The target was a bacterial tautomerase family protein.

Target sequence: MPLVRISLRRGKSAQHIAAIRNSVYRAMVEAFNVPQNDRFILVHQHDTEEFDYDPNYLDVPRTDDLVIIQIACNNTRTIEQKKAFYQRTAELLSKEPGLRPQDVFINLLETGKENWSFGNGVAQYA

Starting nanobody, numbered sequentially along the chain: QVQLQESGGGLVQAGGSLRLSCAASGSIFKDAAMDWDRQAPGKQRELVATINKKGRPVYADSVKGRFTISRDNAKNTVYLQMNSLKPEDTAVYYCNAFYLNEGLEFEEYWGQGTQVTVSS

Structure prediction before any mutation:
């Protein structure tokens, strides 16, 4: 169960945003074995003053097309699966919507099964 | 319906060059990202190069500086110029078309592949 938050600069088309959502989901299916009916993706669009990033951190040049992808998920994936996910996400996004790989920023936030409540005040995994 | 046909493969000595072509039928070529992938015997298929609909290329690290992807939208054709070929470039090379349709869903099409063999 991954919960995905995608942050980017406001002003992108519906097609641009859909390509990003669909690319992240496809990469999770392929690399993390996420089921087809397990999709929770929020897109956060920010005005200029609300989207502050370092254009060169770790010598990776970034532009205003930067997309930050944060995924909360259970701690069940190997380092190899994570590397495959990072690479595949950048590949898909370079196709549609055509992002430079340098503008794809990914952070995984791993947690335990007891830290989820999907509704009704119940911990369905615990 | 989209059909992709690769050509230009063959046998070449190490250090040599080949140019692969992929001709697309159907109306979606100008809207698609076009890839070259390869699969060597006993290995998984891997991305070699992609070129988006606006013409921006991305390359795998193993081929940067040696291979060049390009597209000709008037001929519905994508090319892979392969220079300084190495025996490890030996593989079946596949063309792929990838685009976001009007329903905002991805569509993907694969060619049949063309063999490239690089001898030392």
């Amino acid at each position: 169960m991954p919960l995905v938050r995608i942050s980017l600069r406001r002003g992108k088309s519906a097609q641009h945003i859909a390509a990003i959502r669909n690319s992240v989901y496809r990469a999770m299916v392929e690399a993390f074995n996420v089921p087809q009916n397990d999709r929770f993706i929020l897109v956060h669009q920010h005005d200029t003053e609300e989207f502050d990033y370092d254009p060169n951190y770790l010598d990776v040049p970034r532009t205003d097309d930067l997309v930050i992808i944060q995924i909360a998920c259970n701690n069940t994936r190997t380092i190899e699966q994570k590397k495959a996910f990072y690479q595949r996400t950048a590949e898909l996004l370079s196709k549609e919507p055509g992002l430079r790989p340098q503008d794809v920023f990914i952070n995984l936030l791993e947690t335990g099964k007891e830290n989820w409540s999907f509704g009704n005040g119940v911990a369905q995994y615990a | 319906q989209v059909q992709l046909q690769e050509s230009g493969g063959g046998l070449v000595q190490a250090g040599g060059s080949l140019r692969l072509s992929c001709a697309a039928s159907g109306s979606i070529f100008k809207d698609a990202a076009m890839d070259w992938d390869r699969q060597a015997p006993g290995k998984q298929r891997e991305l070699v190069a992609t070129i988006n609909k606006k013409g921006r290329p991305v390359y795998a690290d193993s081929v940067k500086g040696r291979f060049t992807i390009s597209r000709d939208n008037a001929k519905n054709t994508v090319y892979l110029q392969m220079n300084s070929l190495k025996p490890e470039d030996t593989a079946v090379y596949y063309c792929n078309a990838f685009y976001l349709n009007e329903g905002l869903e991805f569509e993907e099409y694969w060619g049949q592949g063309t063999q490239v063999t690089v001898s030392s």

Every structure and every effect on binding described here came from a computational model, and none was measured.

## Variant 1: positions 35 and 108

The substitutions p.Asp35Tyr and p.Glu108Gln made the nanobody much less likely to bind, by the model, so the starting design remained the reference. Asp35 in CDR1 had formed a salt bridge with target Lys95, and Glu108 in CDR3 another with target Arg26. The variant could not be placed reliably. Losing either charge, or crowding the lysine with a tyrosine ring, may have been responsible.

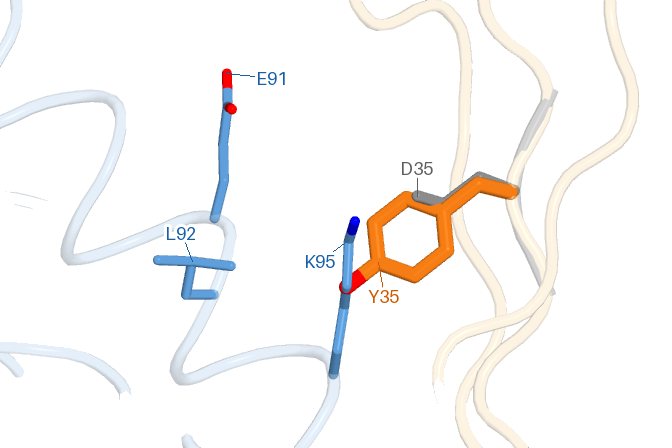
Binder p.Asp35Tyr overlaid on the reference pose near target Glu91, Leu92 and Lys95, with the old side chain gray, the new one orange and target residues blue. These views use one predicted model apiece and draw its polar contacts as dashes; the text counts only contacts that most of the models share.

## Variant 2: positions 35 and 100

Combining p.Asp35Gly with p.Leu100Met was predicted to improve binding, and this became the reference. Gly35 gave up the salt bridge and packing with target Lys95. In CDR3, Leu100 had touched only target Gln15, whereas Met100 also reached Ala18 and Ala19 on the same helix. The longer, flexible methionine may have suited that surface, although neither substitution was tested alone.

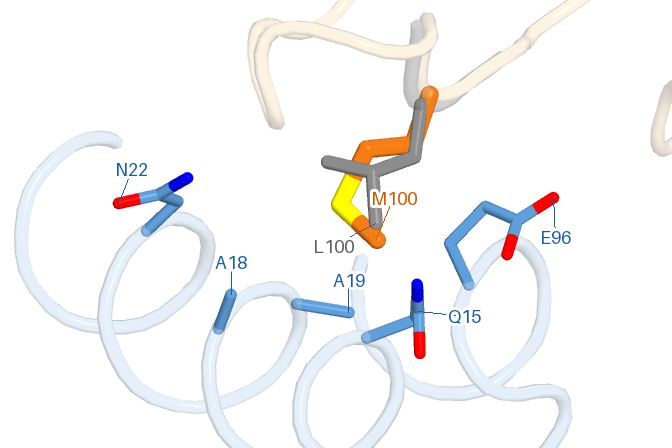
Binder p.Leu100Met with target Gln15, Ala18, Ala19, Asn22 and Glu96.

## Variant 3: positions 56 and 99

With p.Arg56Val and p.Tyr99Glu, the design was far inferior by the score and was dropped. Arg56 in CDR2 had hydrogen-bonded to the backbone of target Gly98 and rested against Arg100 in the same loop; the short valine held neither contact. Binder residue 99 only grazed target Glu96 before and after. The lost loop contacts seemed the likelier cause, though a new negative charge near that glutamate could have contributed.

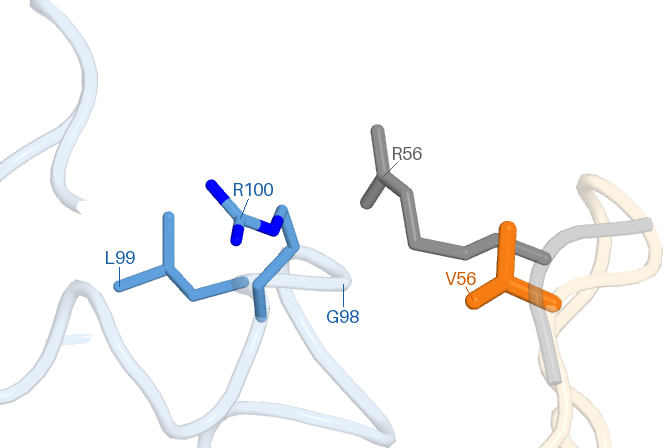
Binder p.Arg56Val beside target Gly98, Leu99 and Arg100.

## Variant 4: positions 98 and 108

The pair p.Phe98Arg and p.Glu108Met was predicted to impair binding severely and was not kept. Phe98 in CDR3 had lain against target Leu92, Lys95 and Glu96, while binder Glu108 paired with target Arg26. No dependable pose emerged. Plausibly, arginine brought an unwelcome positive charge toward the lysine, and neutral methionine could not replace the salt bridge.

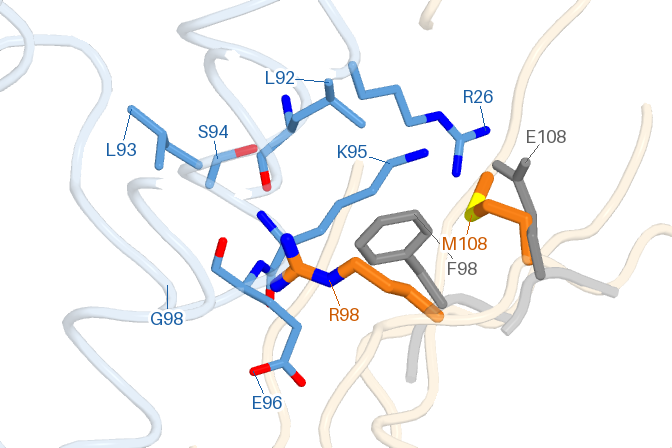
Binder p.Phe98Arg and p.Glu108Met overlaid on the reference pose, with target Arg26, Leu92, Lys95 and Glu96.

## Variant 5: positions 56 and 106

By the model, p.Arg56Lys with p.Phe106Trp was much less likely to bind, and the reference stood. Lys56 kept the hydrogen bond to target Gly98 and traded packing on the target's Arg100 for a salt bridge with its Asp65. In CDR3, Phe106 had covered target Ala19, Asn22 and Ser23; tryptophan instead hydrogen-bonded to Ser23 and met Arg26, Leu92 and Glu96.

The nanobody shifted, gaining some contacts but pulling its Leu47 off target Glu91 and its Val58 off target Pro101. Two conservative substitutions had apparently disturbed the overall fit.

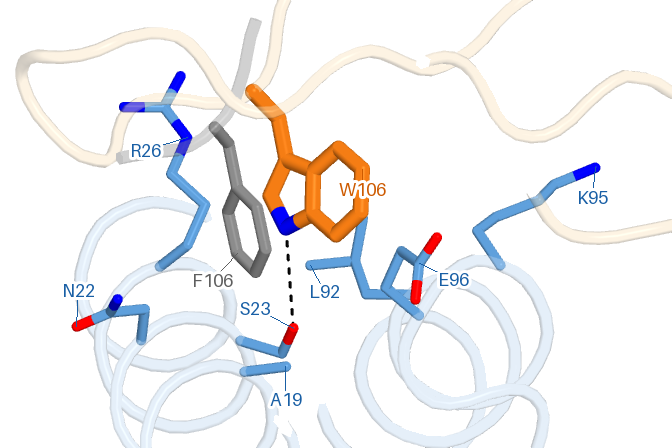
Binder p.Phe106Trp among target Ala19, Asn22, Ser23, Arg26, Leu92 and Glu96.

## Variant 6: positions 52 and 104

The variant carrying p.Asn52Ser and p.Leu104Gly was inferior by the score and was set aside. Residue 52 in CDR2 made only glancing contact in either form. Gly104 in CDR3 retained the backbone hydrogen bond to target Asn22 but lost leucine's packing against target Gln15 and Ala18. Binder Phe106 also exchanged target Ala19 for Glu96. Less helix coverage and a floppier loop could explain the decline.

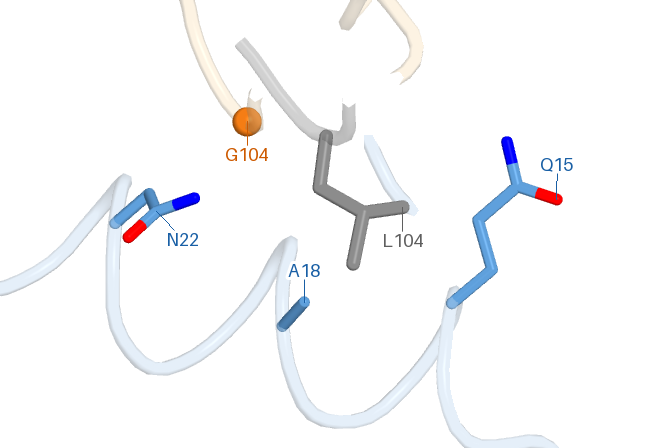
Binder p.Leu104Gly with target Gln15, Ala18 and Asn22.

## Variant 7: positions 50 and 99

Introducing p.Thr50Ile and p.Tyr99Phe gave a design superior by the score, which became the reference. Thr50 in CDR2 had only brushed target Ser94 and Lys95, whereas isoleucine packed against the lysine, whose long hydrocarbon stem suits a nonpolar neighbor. Binder residue 99 stayed peripheral.

Elsewhere, binder Glu108 gained a salt bridge to target Lys95, although binder Asp37 approached the like-charged target Glu91 and binder Leu104 left target Gln15. Better enclosure of the lysine was a plausible source of the pair's benefit.

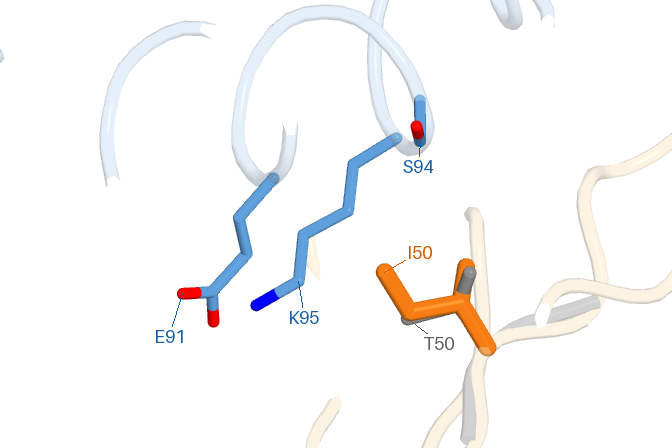
Binder p.Thr50Ile near target Glu91, Ser94 and Lys95.

## Variant 8: positions 33 and 106

Together, p.Ala33Gln and p.Phe106Met were predicted to impair binding greatly, and neither was retained. Ala33 in CDR1 had sat against target Lys95, and binder Phe106 had spanned target Asn22, Ser23, Arg26 and Glu96. The model found no convincing arrangement, so crowding by glutamine and loss of the broad aromatic face remained only possible explanations.

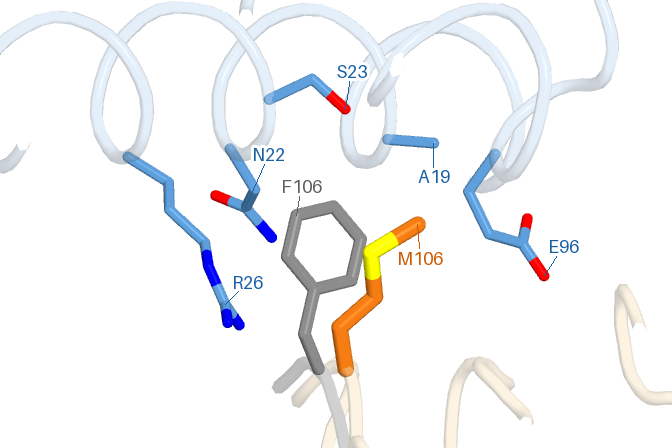
Binder p.Phe106Met overlaid on the reference pose, with target Asn22, Ser23, Arg26 and Glu96.

## Variant 9: positions 50 and 96

After p.Ile50Arg and p.Asn96Gly, the nanobody was much less likely to bind, by the model, and the reference was unchanged. Both replaced residues had engaged target Lys95, Ile50 through packing and Asn96 in CDR3 through a hydrogen bond. The variant's placement was uncertain, but arginine may have repelled the lysine while glycine removed a polar partner.

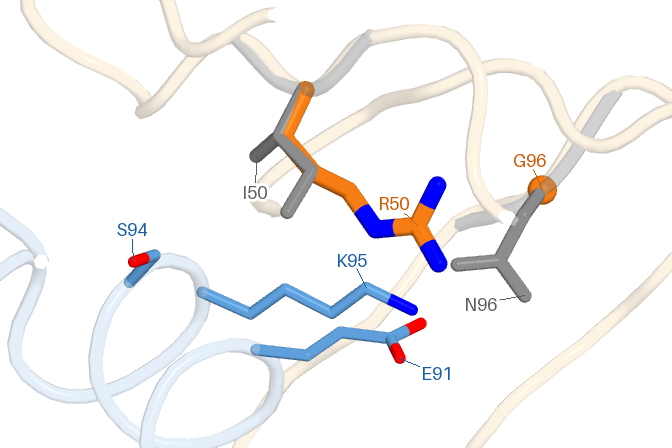
Binder p.Ile50Arg and p.Asn96Gly overlaid on the reference pose, with target Glu91, Ser94 and Lys95.

## Variant 10: positions 33 and 58

Pairing p.Ala33Gln with p.Val58Asn proved far inferior by the score, and the variant was discarded. In the reference, binder Ala33 touched target Lys95, and Val58 in CDR2 made a nonpolar contact with target Pro101. Both variants containing Gln33 lacked a trustworthy pose, suggesting little room there, although each carried a second substitution that could have done the damage.

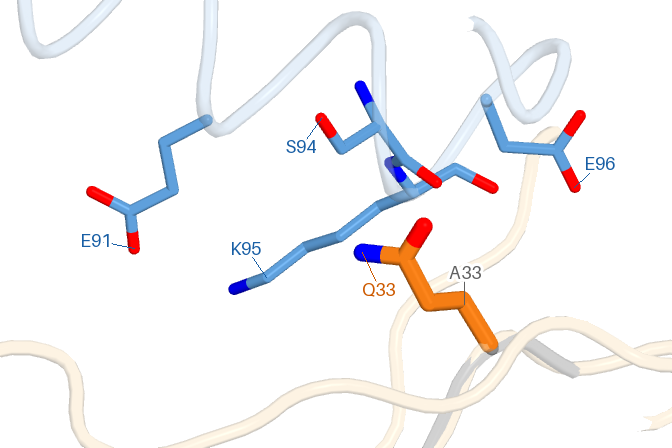
Binder p.Ala33Gln overlaid on the reference pose, with target Glu91, Ser94, Lys95 and Glu96.

## Variant 11: positions 98 and 100

The model predicted that p.Phe98Tyr with p.Met100Thr would strongly impair binding, so the reference stayed. Tyrosine preserved the ring's contacts with target Leu92, Lys95 and Glu96. Threonine hydrogen-bonded to target Glu96 but gave up methionine's reach across target Gln15, Ala18 and Ala19, and binder Phe106 lost target Ser23 and Glu96. The polar contacts apparently did not repay the lost packing, though tyrosine's hydroxyl may have carried its own cost.

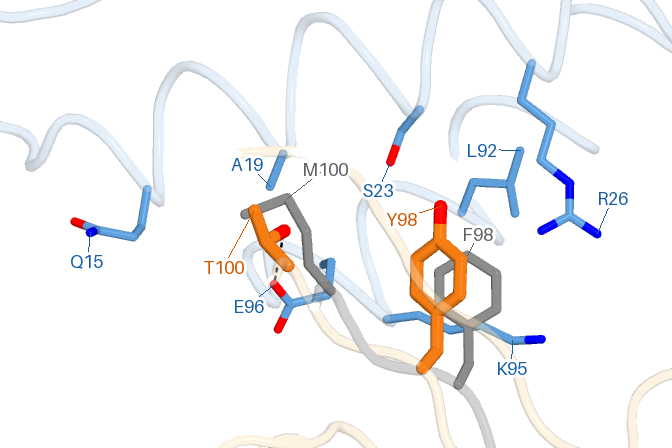
Binder p.Met100Thr and p.Phe98Tyr with target Gln15, Ala19, Leu92, Lys95 and Glu96.

## Variant 12: positions 58 and 108

The combination of p.Val58Leu and p.Glu108Thr was far inferior by the score and went no further. Leu58 still rested on target Pro101. Thr108, short and neutral, lost the salt bridges to target Arg26 and Lys95, and the hydrogen bond from binder Asn96 to that lysine disappeared too. These losses pointed toward position 108 without proving it responsible.

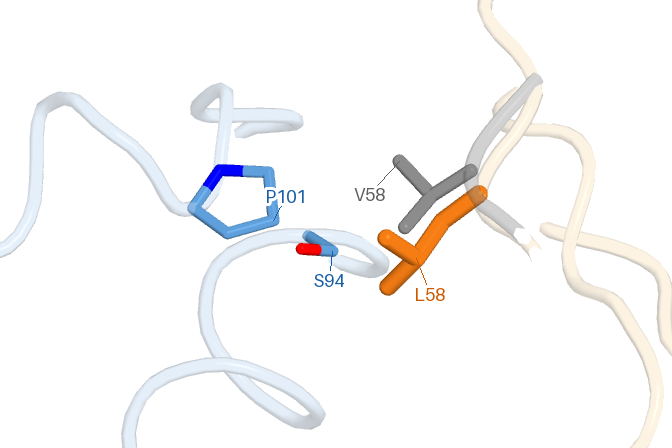
Binder p.Val58Leu beside target Ser94 and Pro101.

## Variant 13: positions 31 and 35

With p.Asp31Leu and p.Gly35Ser, both in CDR1, the design was more likely to bind, by the model, and became the reference. Ser35 hydrogen-bonded to target Lys95 where glycine had made no lasting contact, while binder Glu108 lost its salt bridge to that lysine. A small hydroxyl may have satisfied the lysine without crowding it. Binder residue 31 only skimmed target Glu96 in both forms, so the contacts did not explain any contribution from leucine.

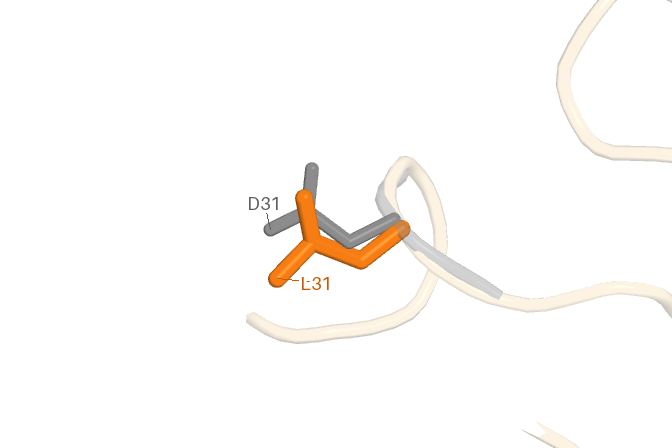
Binder p.Asp31Leu, with no target residue close enough to be drawn.

## Variant 14: positions 50 and 99

Applying p.Ile50Glu and the reversion p.Phe99Tyr was predicted to impair binding sharply, and neither was carried forward. Ile50 had packed against target Glu91 and Lys95. Glutamate kept the lysine contact and hydrogen-bonded to target Ser94, but no longer packed against Glu91, perhaps because like charges repel. Binder residue 99 remained marginal, yet CDR3 contacts changed: Met100 lost target Gln15 and its backbone hydrogen bond to target Glu96, and Phe106 traded target Arg26 for Ala19.

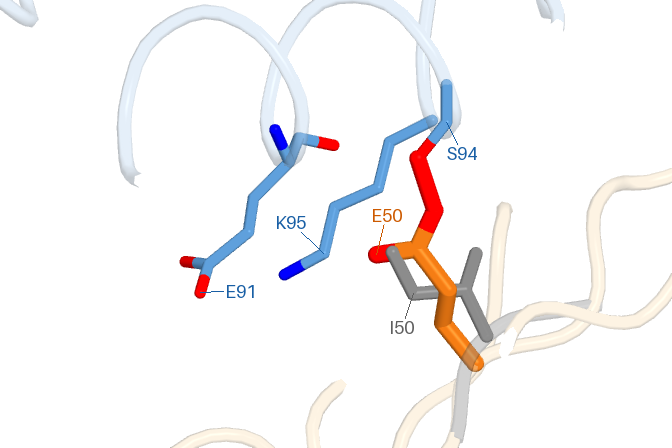
Binder p.Ile50Glu near target Glu91, Ser94 and Lys95.

## Variant 15: positions 35 and 106

By the score, p.Ser35Asn with p.Phe106Leu was inferior to the reference, which was retained. Asn35 kept a hydrogen bond to target Lys95 and added packing, but binder Asn96 lost its own bond to that lysine. Leu106 held target Asn22, Arg26 and Glu96 while losing Ser23. Competition around the lysine or the smaller side chain at 106 could have accounted for the result.

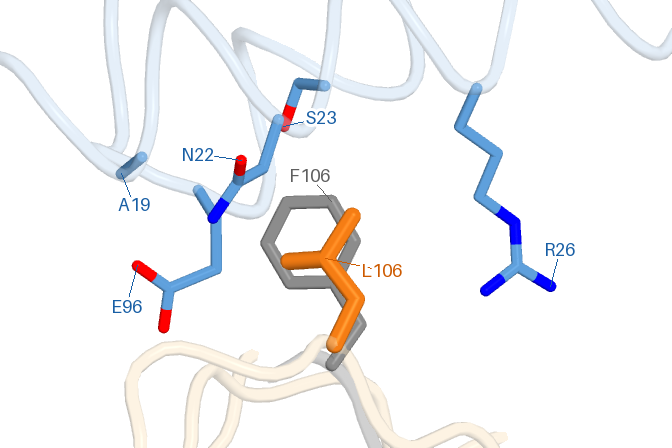
Binder p.Phe106Leu with target Asn22, Ser23, Arg26 and Glu96.

## The resulting design and what the predictions favored

Variant 13 was the best overall, far superior by the score to the starting nanobody. Relative to the start, it carried p.Asp31Leu, p.Asp35Ser, p.Thr50Ile, p.Tyr99Phe and p.Leu100Met, and its interface was modelled with confidence.

Final sequence: QVQLQESGGGLVQAGGSLRLSCAASGSIFKLAAMSWDRQAPGKQRELVAIINKKGRPVYADSVKGRFTISRDNAKNTVYLQMNSLKPEDTAVYYCNAFFMNEGLEFEEYWGQGTQVTVSS

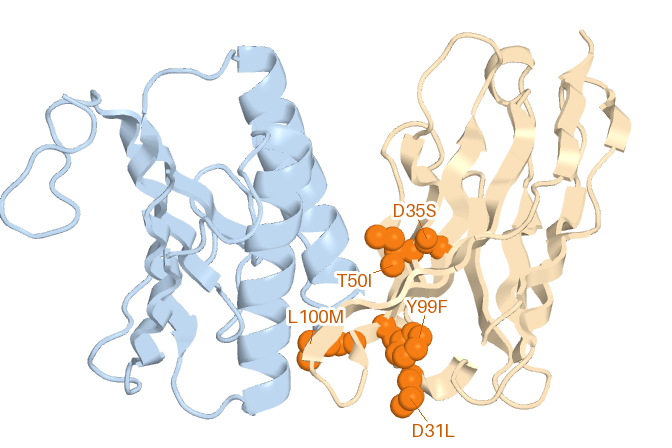
The whole final complex, with the target pale blue, the binder pale orange and side chains that differ from the start as orange spheres.

The predictions favored surrounding target Lys95 with nonpolar packing from binder Ala33, Ile50 and Phe98, plus neutral hydrogen-bond partners at Ser35 and Asn96. A salt bridge to this lysine was dispensable. Along the target helix from Gln15 to Arg26, they favored substantial hydrophobic side chains at binder Met100, Leu104 and Phe106, with acidic Glu108 facing the arginine. Binder Arg56 and Val58 held the target loop from Gly98 to Pro101, and framework Leu47 rested on target Glu91.

Because substitutions came in pairs, each individual preference was an inference. With that caveat, the predictions argued against bulk at binder positions 33 and 35, charge at 50 or 98, shorter side chains at 56, 100 or 104, replacing Phe106, and neutralizing Glu108.